# Reshaping a nanobody against a Serratia LuxR-type protein

The nanobody covers a mostly helical surface of an HTH luxR-type domain-containing protein from Serratia, where aromatic side chains lie among charged ones.

Target sequence: MINQKRYRVAVVSPCRFFQAGIWALLNTHSLLRVWHCQKAAEAQWYLDAQPVDVLVMSLHVGQQADLLLALRFIQQVRISFPGVALMVILDDPIPYLVTRLRRLGVRHIVDLGQPLVMWHAQLRQILLGEDSRAGCTLPGCDEETLSMGERQVVEYLIQGMTPAEIAALTRRSIKTISTQKGIAMHKLGIRHYAQLIAIQSVFTDSWLPHDGVQMVGELTPSLWYYC

Starting nanobody: QVQLVESGGGLVQAGGTLKLSCAASGSLSDNYYMAWYRQAPGKQRELVASILDDGKTLYADSVKGRFTISKDNAENTLYLRMNSLKPEDTAVYYCKASVFTAAIVGTYWGQGTQVTVSS

The predicted pose of the binder on its target:
Amino acid sequence: MINQKRYRVAVVSPCRFFQAGIWALLNTHSLLRVWHCQKAAEAQWYLDAQPVDVLVMSLHVGQQADLLLALRFIQQVRISFPGVALMVILDDPIPYLVTRLRRLGVRHIVDLGQPLVMWHAQLRQILLGEDSRAGCTLPGCDEETLSMGERQVVEYLIQGMTPAEIAALTRRSIKTISTQKGIAMHKLGIRHYAQLIAIQSVFTDSWLPHDGVQMVGELTPSLWYYC
Amino acid sequence: QVQLVESGGGLVQAGGTLKLSCAASGSLSDNYYMAWYRQAPGKQRELVASILDDGKTLYADSVKGRFTISKDNAENTLYLRMNSLKPEDTAVYYCKASVFTAAIVGTYWGQGTQVTVSS
């Protein structure tokens, strides 16, 4: 639509709290009509009932009760509403999560903590239908670089095993386990154990690639396990 | 999975009233919405009314003030009360549920119920 009508924006957030500047910009911008949705069903309700130009989703990684549900909803929107522009706002842009969002076809991923001028540029790009600028790109990761041993260590840590328990089970030294943990966390871009726990449902789940997603080719869950 | 069964359709005179029901089997969480759609012969299926799990409602302009959507949570049943019916309301009416739980993300449709409004 290349006319002077207001852009129709649905915003999904578990609460109405954004950084004050971002919230004010969205709700007071003269070219925007904004609907605030607390959950996926409300956003889907608007998407089904009327044209929506942009969907903005705020994901609070450490506080998201079901991060996997948010990704499943994003996948549904990409399939059912390919003309809707998606922006995902992250309070913690873990490189692994950024990569997962890119695989779902999300082109506009925003760090909630970035300077306001960069936020304005990103918002302008999506509203005008322009491509993302490379200088605003958040870092991702390449999980295919995890060795089988490194991936195994991460999977056991997510299950709540201690390094000593992992060492005993896998017949490796505790020093080897500690080294493999450090390398894996670095490759995934994870700085804290709390971040690893925050993404555990996404990391261990094979459902997204197996749930008949044909739009990006079939991503098999064994690929992630294998790495 | 969610199964939807509509009832309450039939033949009615213009100006009359009908009440449609849609019984939902299966668990619905607090993250869903339900809706009535209709499809007249030779036309596309269109939204008539919808209701969120928190009770918010939306109506098509053509039915505002005449139709009322409601849900009985205890019976897990969606209703559409249709007053002041017109011949142009003649259609097959479909129940829809869209569900967003950790186990299920999906859209479910009933088989439809015929409403015929004679002049």
């Amino acid at each position: 639509m290349i006319n002077q009508k207001r852009y129709r924006v649905a915003v999904v957030s578990p609460c109405r709290f954004f950084q004050a500047g971002i919230w004010a910009l969205l709700n007071t911008h003269s070219l925007l009509r904004v609907w605030h949705c607390q959950k996926a069903a409300e956003a889907q309700w608007y998407l089904d009932a009327q044209p929506v130009d942009v969907l903005v989703m705020s994901l609070h990684v450490g506080q998201q009760a079901d991060l996997l549900l948010a990704l499943r909803f994003i996948q549904q929107v990409r399939i059912s509403f390919p003309g809707v522009a998606l922006m995902v706002i992250l309070d913690d842009p873990i490189p692994y999560l950024v990569t997962r969002l890119r695989r779902l076809g999300v082109r506009h991923i925003v760090d909630l903590g970035q300077p306001l001028v960069m936020w304005h540029a990103q918002l302008r790009q999506i509203l005008l239908g322009e491509d993302s600028r490379a200088g605003c790109t958040l870092p991702g990761c390449d999980e295919e670089t995890l060795s089988m041993g490194e991936r195994q260590v991460v999977e056991y840590l997510i299950q709540g095993m201690t390094p000593a328990e992992i060492a005993a089970l896998t017949r490796r030294s505790i020093k080897t386990i500690s080294t493999q943990k450090g390398i894996a966390m670095h490759k995934l871009g994870i700085r804290h154990y709390a971040q690893l726990i925050a993404i555990q449902s996404v990391f261990t789940d094979s459902w997204l690639p197996h749930d008949g997603v044909q739009m990006v080719g079939e991503l098999t869950p064994s690929l992630w396990y294998y790495c | 999975q969610v199964q939807l069964v509509e009832s309450g359709g039939g033949l009615v005179q213009a100006g009359g009233t009908l009440k449609l029901s849609c019984a939902a089997s299966g668990s619905l969480s607090d993250n869903y919405y339900m809706a009535w759609y209709r499809q007249a012969p030779g036309k596309q299926r269109e939204l008539v009314a919808s209701i969120l799990d928190d009770g918010k409602t939306l109506y098509a302009d053509s039915v505002k003030g005449r139709f009322t959507i409601s849900k009985d949570n205890a019976e897990n049943t969606l209703y559409l009360r249709m007053n002041s019916l017109k011949p142009e309301d003649t259609a097959v009416y479909y129940c829809k549920a869209s569900v967003f739980t950790a186990a299920i993300v999906g859209t479910y449709w009933g088989q439809g119920t015929q409403v015929t409004v004679s002049s």

All structures and binding outcomes here are computed rather than measured. Replacements are always in the binder, and numbering runs sequentially along each chain, without an antibody scheme.

## Candidate 1

Binder Y33 in CDR1 touches target Q44 and W45 and hydrogen-bonds to D48. In CDR3, T101 grazes target L69 and V105 meets target R72. Are Y to N at position 33, T to Q at position 101 and V to A at position 105 together enhancing, neutral or detrimental?

Strongly detrimental, the prediction says, so the starting design stays. No reliable binding pose emerges. Shrinking two contacting side chains may be responsible.

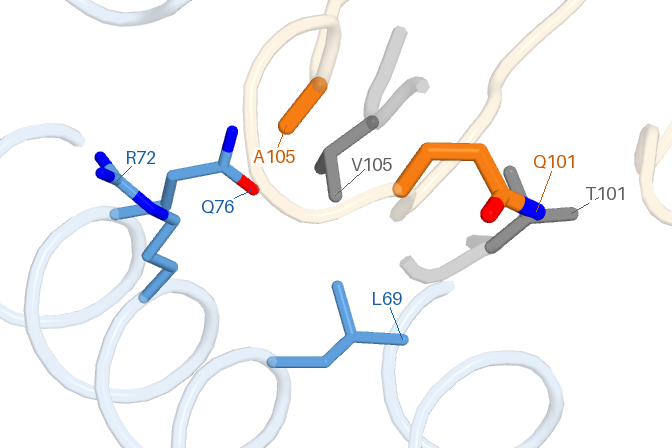
Replacements V105A and T101Q near target L69, R72 and Q76, with old side chains gray, new ones orange and target residues blue. Throughout, dashed lines are the polar contacts of just the one model drawn; the text follows the consensus of the predictions, so the two can differ.

## Candidate 2

L58 in CDR2 rests on target W45. Does L to K at position 58 leave binding increased, decreased or unchanged?

Predicted binding increases, making this the best design so far. K58 touches target W45 and Y46, while binder K56 gains packing on W45 and binder S50 loses it. Lysine's longer reach may suit this aromatic patch.

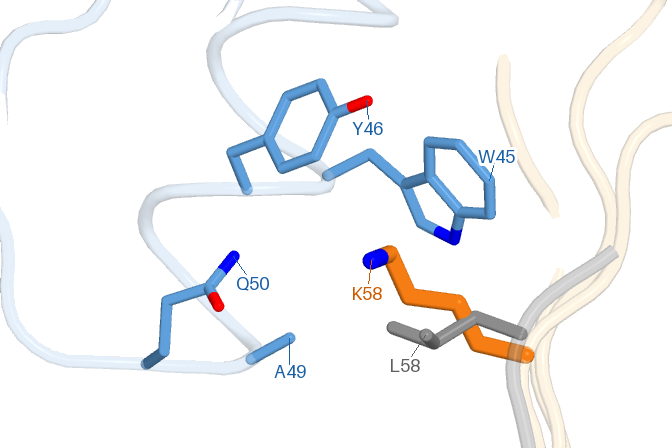
L58K beside target W45, Y46, A49 and Q50.

## Candidate 3

Binder N31 touches target K39 and hydrogen-bonds to the A41 backbone, binder Y32 grazes A41, and K58 lies against target W45 and Y46. After N to K at position 31, Y to F at position 32 and K to R at position 58, how well does the nanobody bind?

Far less well, as modelled, and the candidate is dropped. It has no dependable pose. Lysine near target K39 might cause repulsion, but no replacement is isolated.

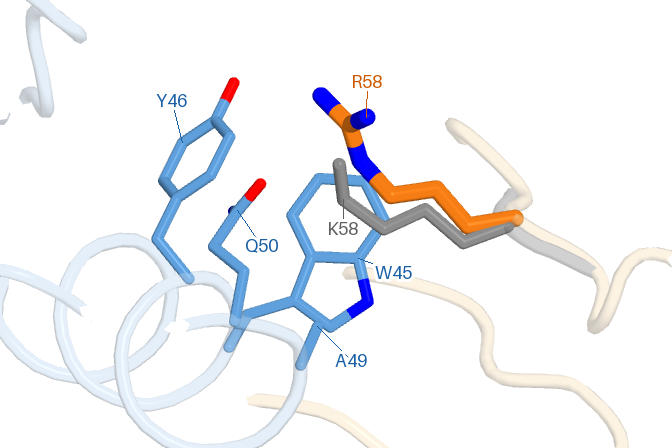
K58R, overlaid on the earlier pose, beside target W45, Y46, A49 and Q50.

## Candidate 4

D53 in CDR2 forms a salt bridge with target K39. Is D to V at position 53 enhancing, neutral or detrimental?

It is predicted to be severely detrimental, so D53 stays. The nanobody cannot be placed with confidence. Valine cannot pair with lysine, and its branched side chain may also disturb the loop.

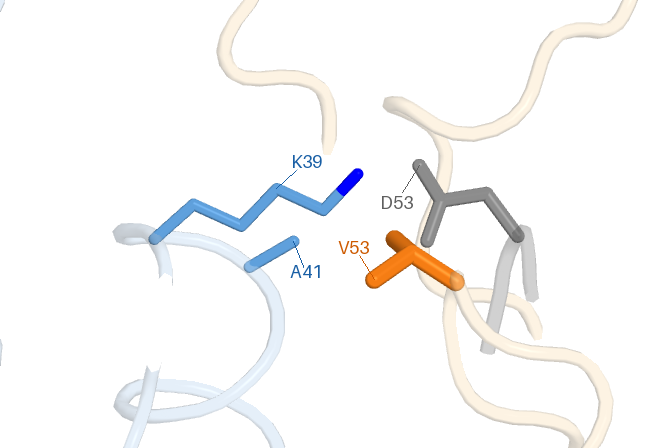
D53V, overlaid on the earlier pose, near target K39 and A41.

## Candidate 5

L52 in CDR2 nestles against target A41, E42 and W45. With L to G at position 52, does binding rise, fall or hold?

Computed binding falls, and leucine is retained. Glycine makes no lasting contact, binder D30 and N31 lose their hold around target K39, and binder D54 approaches the like-charged target E42. Bulk here probably helps seat both loops.

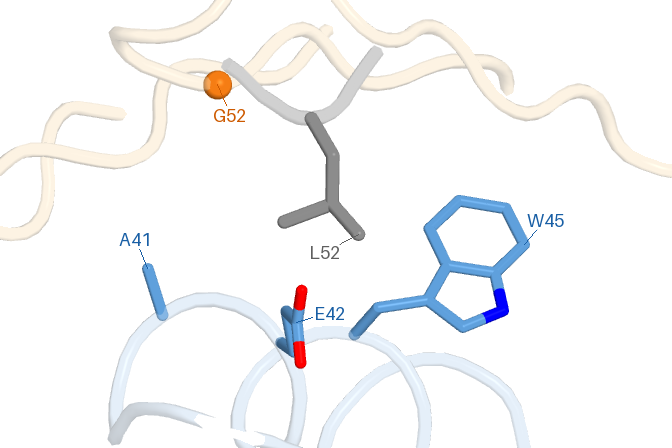
L52G beside target A41, E42 and W45.

## Candidate 6

Binder N31 contacts target K39 and A41, K56 pairs with target E42 and touches W45, and T101 grazes target L69. How well does the design bind after N to D at position 31, K to R at position 56 and T to S at position 101?

About as well as before, by prediction, so none is kept. D31 adds packing on target A41 and a hydrogen bond to the A40 backbone, while binder L52 loses A41. R56 and S101 repeat the old contacts, suggesting that similar chemistry serves similarly.

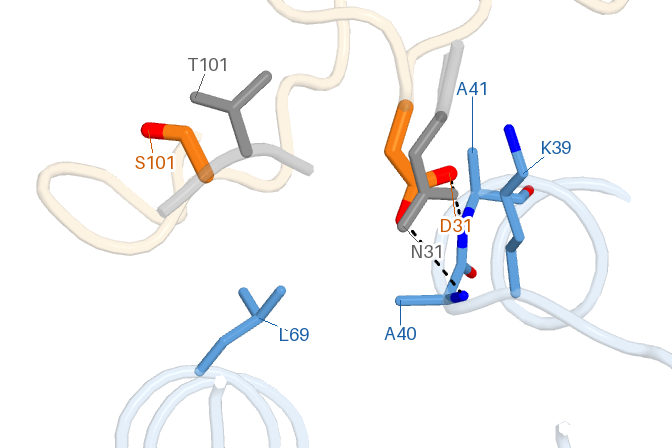
N31D and T101S with target K39, A40, A41 and L69.

## Candidate 7

Binder N31 and D53 both engage target K39, while binder K56 pairs with target E42. Do N to L at position 31, D to P at position 53 and K to R at position 56 enhance affinity, preserve it or harm it?

They greatly harm predicted affinity and are discarded. No trustworthy pose remains. Losing both polar partners of K39 is a plausible cause, and proline may also distort CDR2.

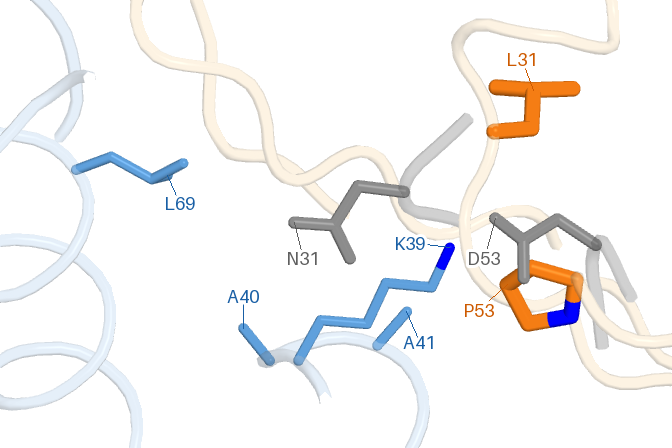
N31L and D53P, overlaid on the earlier pose, with target K39, A40, A41 and L69.

## Candidate 8

Binder N31 meets target K39 and A41. In CDR3, A102 contacts target D66 and R72, and V105 touches target L69 and R72. Is binding increased, decreased or unchanged by N to Q at position 31, A to R at position 102 and V to K at position 105?

Decreased in the prediction, so the best design so far stands. The nanobody shifts, Q31 and K105 find no stable partners, and R102 lies against target W207. Added positive charge near target R72 may push CDR3 away.

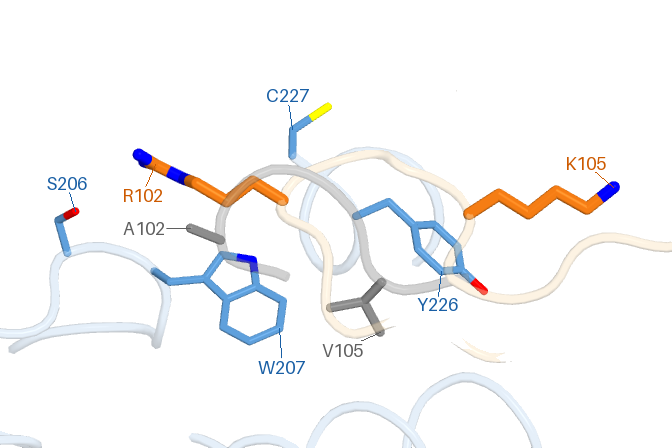
A102R and V105K, with the old binder overlaid on the new pose, near target S206, W207, Y226 and C227.

## Candidate 9

Binder N31 contacts target K39 and A41, Y33 spans target Q44, W45 and D48, and S98 in CDR3 skims target Q44 and D48. How does binding fare after N to D at position 31, Y to L at position 33 and S to N at position 98?

It is expected to improve, and all three carry forward. D31 hydrogen-bonds to the backbone of target A40 and A41, L33 keeps target Q44 and W45 but releases D48, and N98 settles against Q44. Since D31 also appears in the neutral candidate 6, the other two seem likelier contributors.

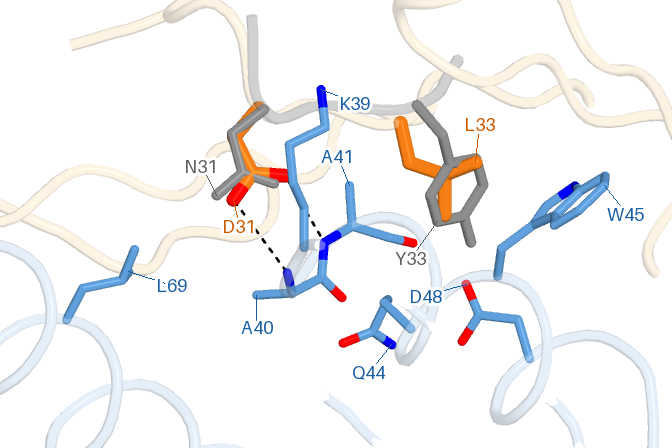
Y33L and N31D with target K39, A40, A41, Q44, W45, D48 and L69.

## Candidate 10

Binder K58 now touches target W45, Y46 and A49. Is K to Y at position 58 enhancing, neutral or detrimental?

Neutral, as computed, so lysine stays. Tyrosine keeps W45 and A49, loses Y46 and hydrogen-bonds to the A49 backbone. Apparently neither the positive charge nor the Y46 contact is essential.

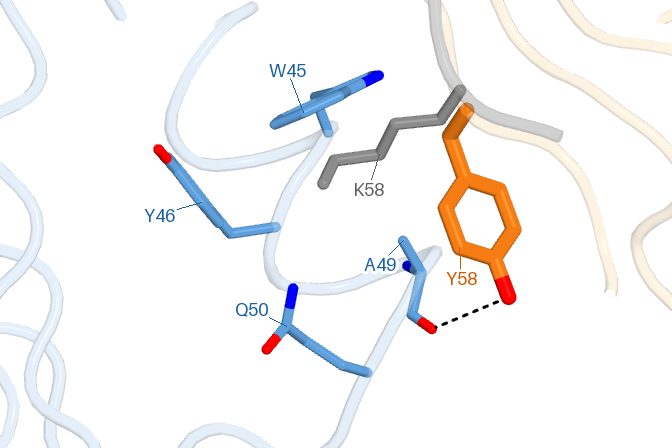
K58Y beside target W45, Y46, A49 and Q50.

## Candidate 11

Binder L52 sits against target A41, E42 and W45. Does L to F at position 52 raise binding, lower it or leave it unchanged?

Predicted binding is essentially unchanged, and leucine remains. Phenylalanine keeps the same partners, but the pose moves and binder D30, D31 and K56 shed contacts. The site seems to need hydrophobic bulk without rewarding more.

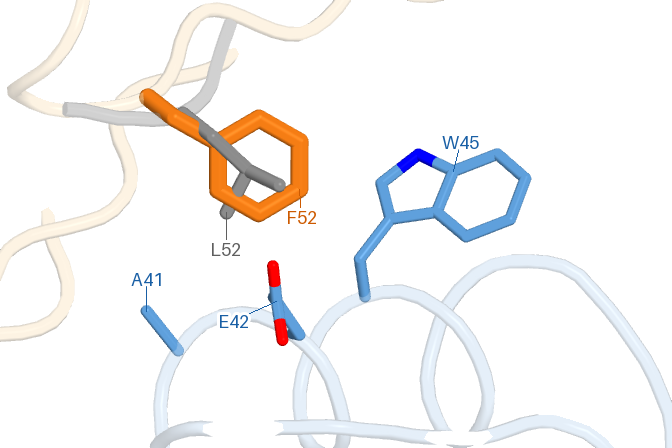
L52F beside target A41, E42 and W45.

## Candidate 12

The backbone of A103 in CDR3 hydrogen-bonds to target R72. After A to R at position 103, how well does the nanobody bind?

About equally well in the prediction, so alanine stays. The bond persists, presumably because it does not involve the binder's side chain.

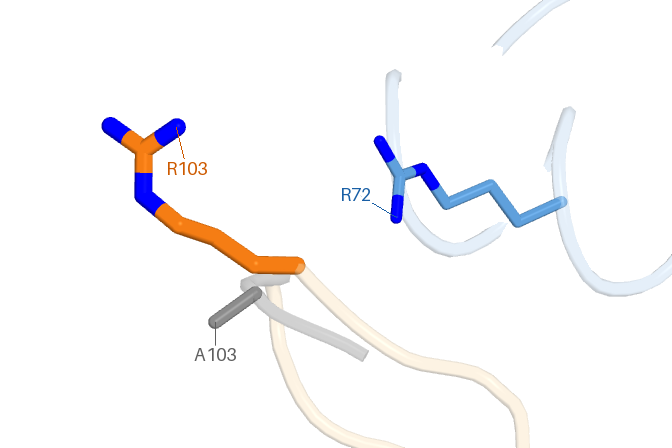
A103R near target R72.

## Candidate 13

Binder Y32 grazes target A41, K58 touches target W45, Y46 and A49, and V105 meets target R72, F73 and Q76. Are Y to I at position 32, K to F at position 58 and V to W at position 105 helpful, neutral or harmful?

Their modelled effect is neutral, and none is adopted. I32 still grazes A41, F58 keeps W45 and A49, and W105 trades target Q76 for L69. Binder D30 and A103 lose backbone hydrogen bonds and D53 its salt bridge, losses that the larger rings may offset.

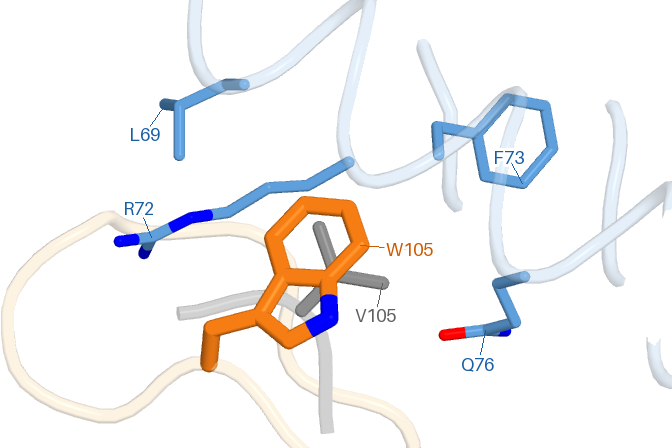
V105W beside target L69, R72, F73 and Q76.

## Candidate 14

G106 in CDR3 has no consistent target contact. Is binding increased, decreased or unchanged by G to A at position 106?

Increased, by prediction, and this becomes the best design so far. Alanine has no steady partner either, so contacts do not explain the gain. It may restrain the loop.

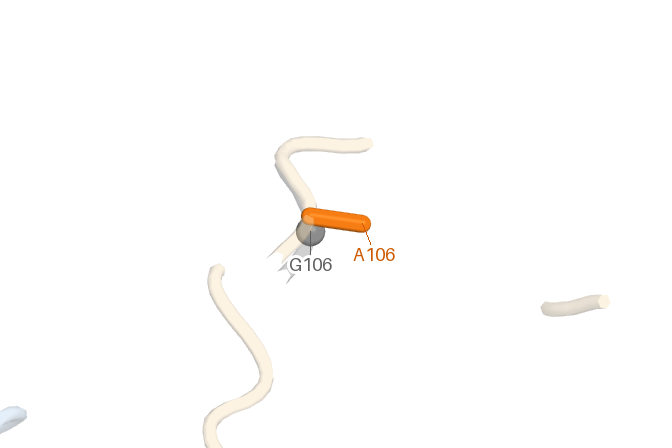
G106A, with no target residue close enough to draw.

## Candidate 15

Binder L33 rests on target Q44 and W45. After L to Y at position 33, how well does the design bind?

Less well, as predicted, so leucine stays. Tyrosine regains its hydrogen bond to target D48 and touches A41, while binder A102 loses target A65. The ring may subtly alter how CDR3 sits. This reversal suggests that L33 contributes to candidate 9's gain.

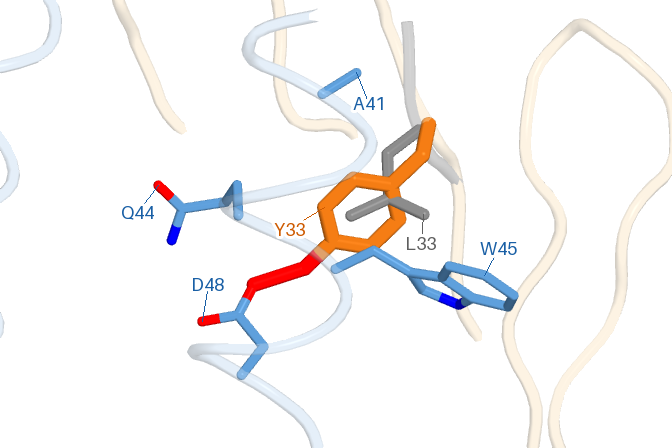
L33Y beside target A41, Q44, W45 and D48.

## Which design comes out best?

Candidate 14, carrying D31, L33, K58, N98 and A106, is predicted to bind far better than the start, with a confidently modelled interface.

Final sequence: QVQLVESGGGLVQAGGTLKLSCAASGSLSDDYLMAWYRQAPGKQRELVASILDDGKTKYADSVKGRFTISKDNAENTLYLRMNSLKPEDTAVYYCKANVFTAAIVATYWGQGTQVTVSS

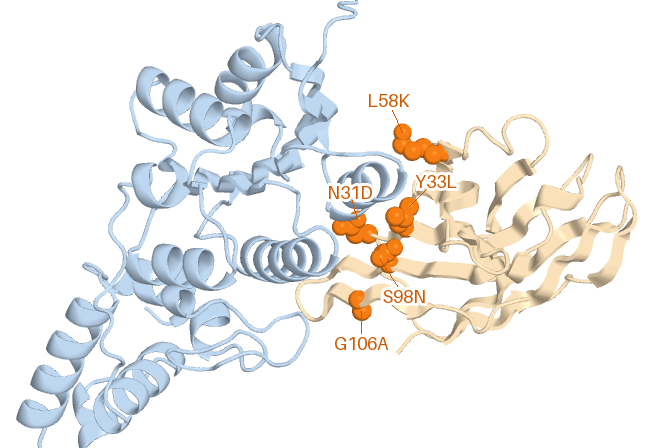
The final complex, with the target pale blue, the binder pale orange and side chains that differ from the start as orange spheres.

## What does this target want from a binder?

The predictions favor covering target W45 with leucine at binder position 33, leucine or phenylalanine at 52, and lysine or an aromatic residue at 58. Around this core, binder D53, K56 and K96 pair with target K39, E42 and D48 respectively, and aspartate or asparagine at 31 hydrogen-bonds to the target backbone. In the favored CDR3, N98 meets target Q44, nonpolar F100, A102 and V105 cover the region around target R72 and F73, and alanine beats glycine at 106.

The predictions disfavor glycine at 52, valine at 53, and choosing tyrosine at 33 merely for its hydrogen bond. Larger residues at 31 and positive charges at 102 and 105 also look unfavorable, though they appear only alongside other replacements.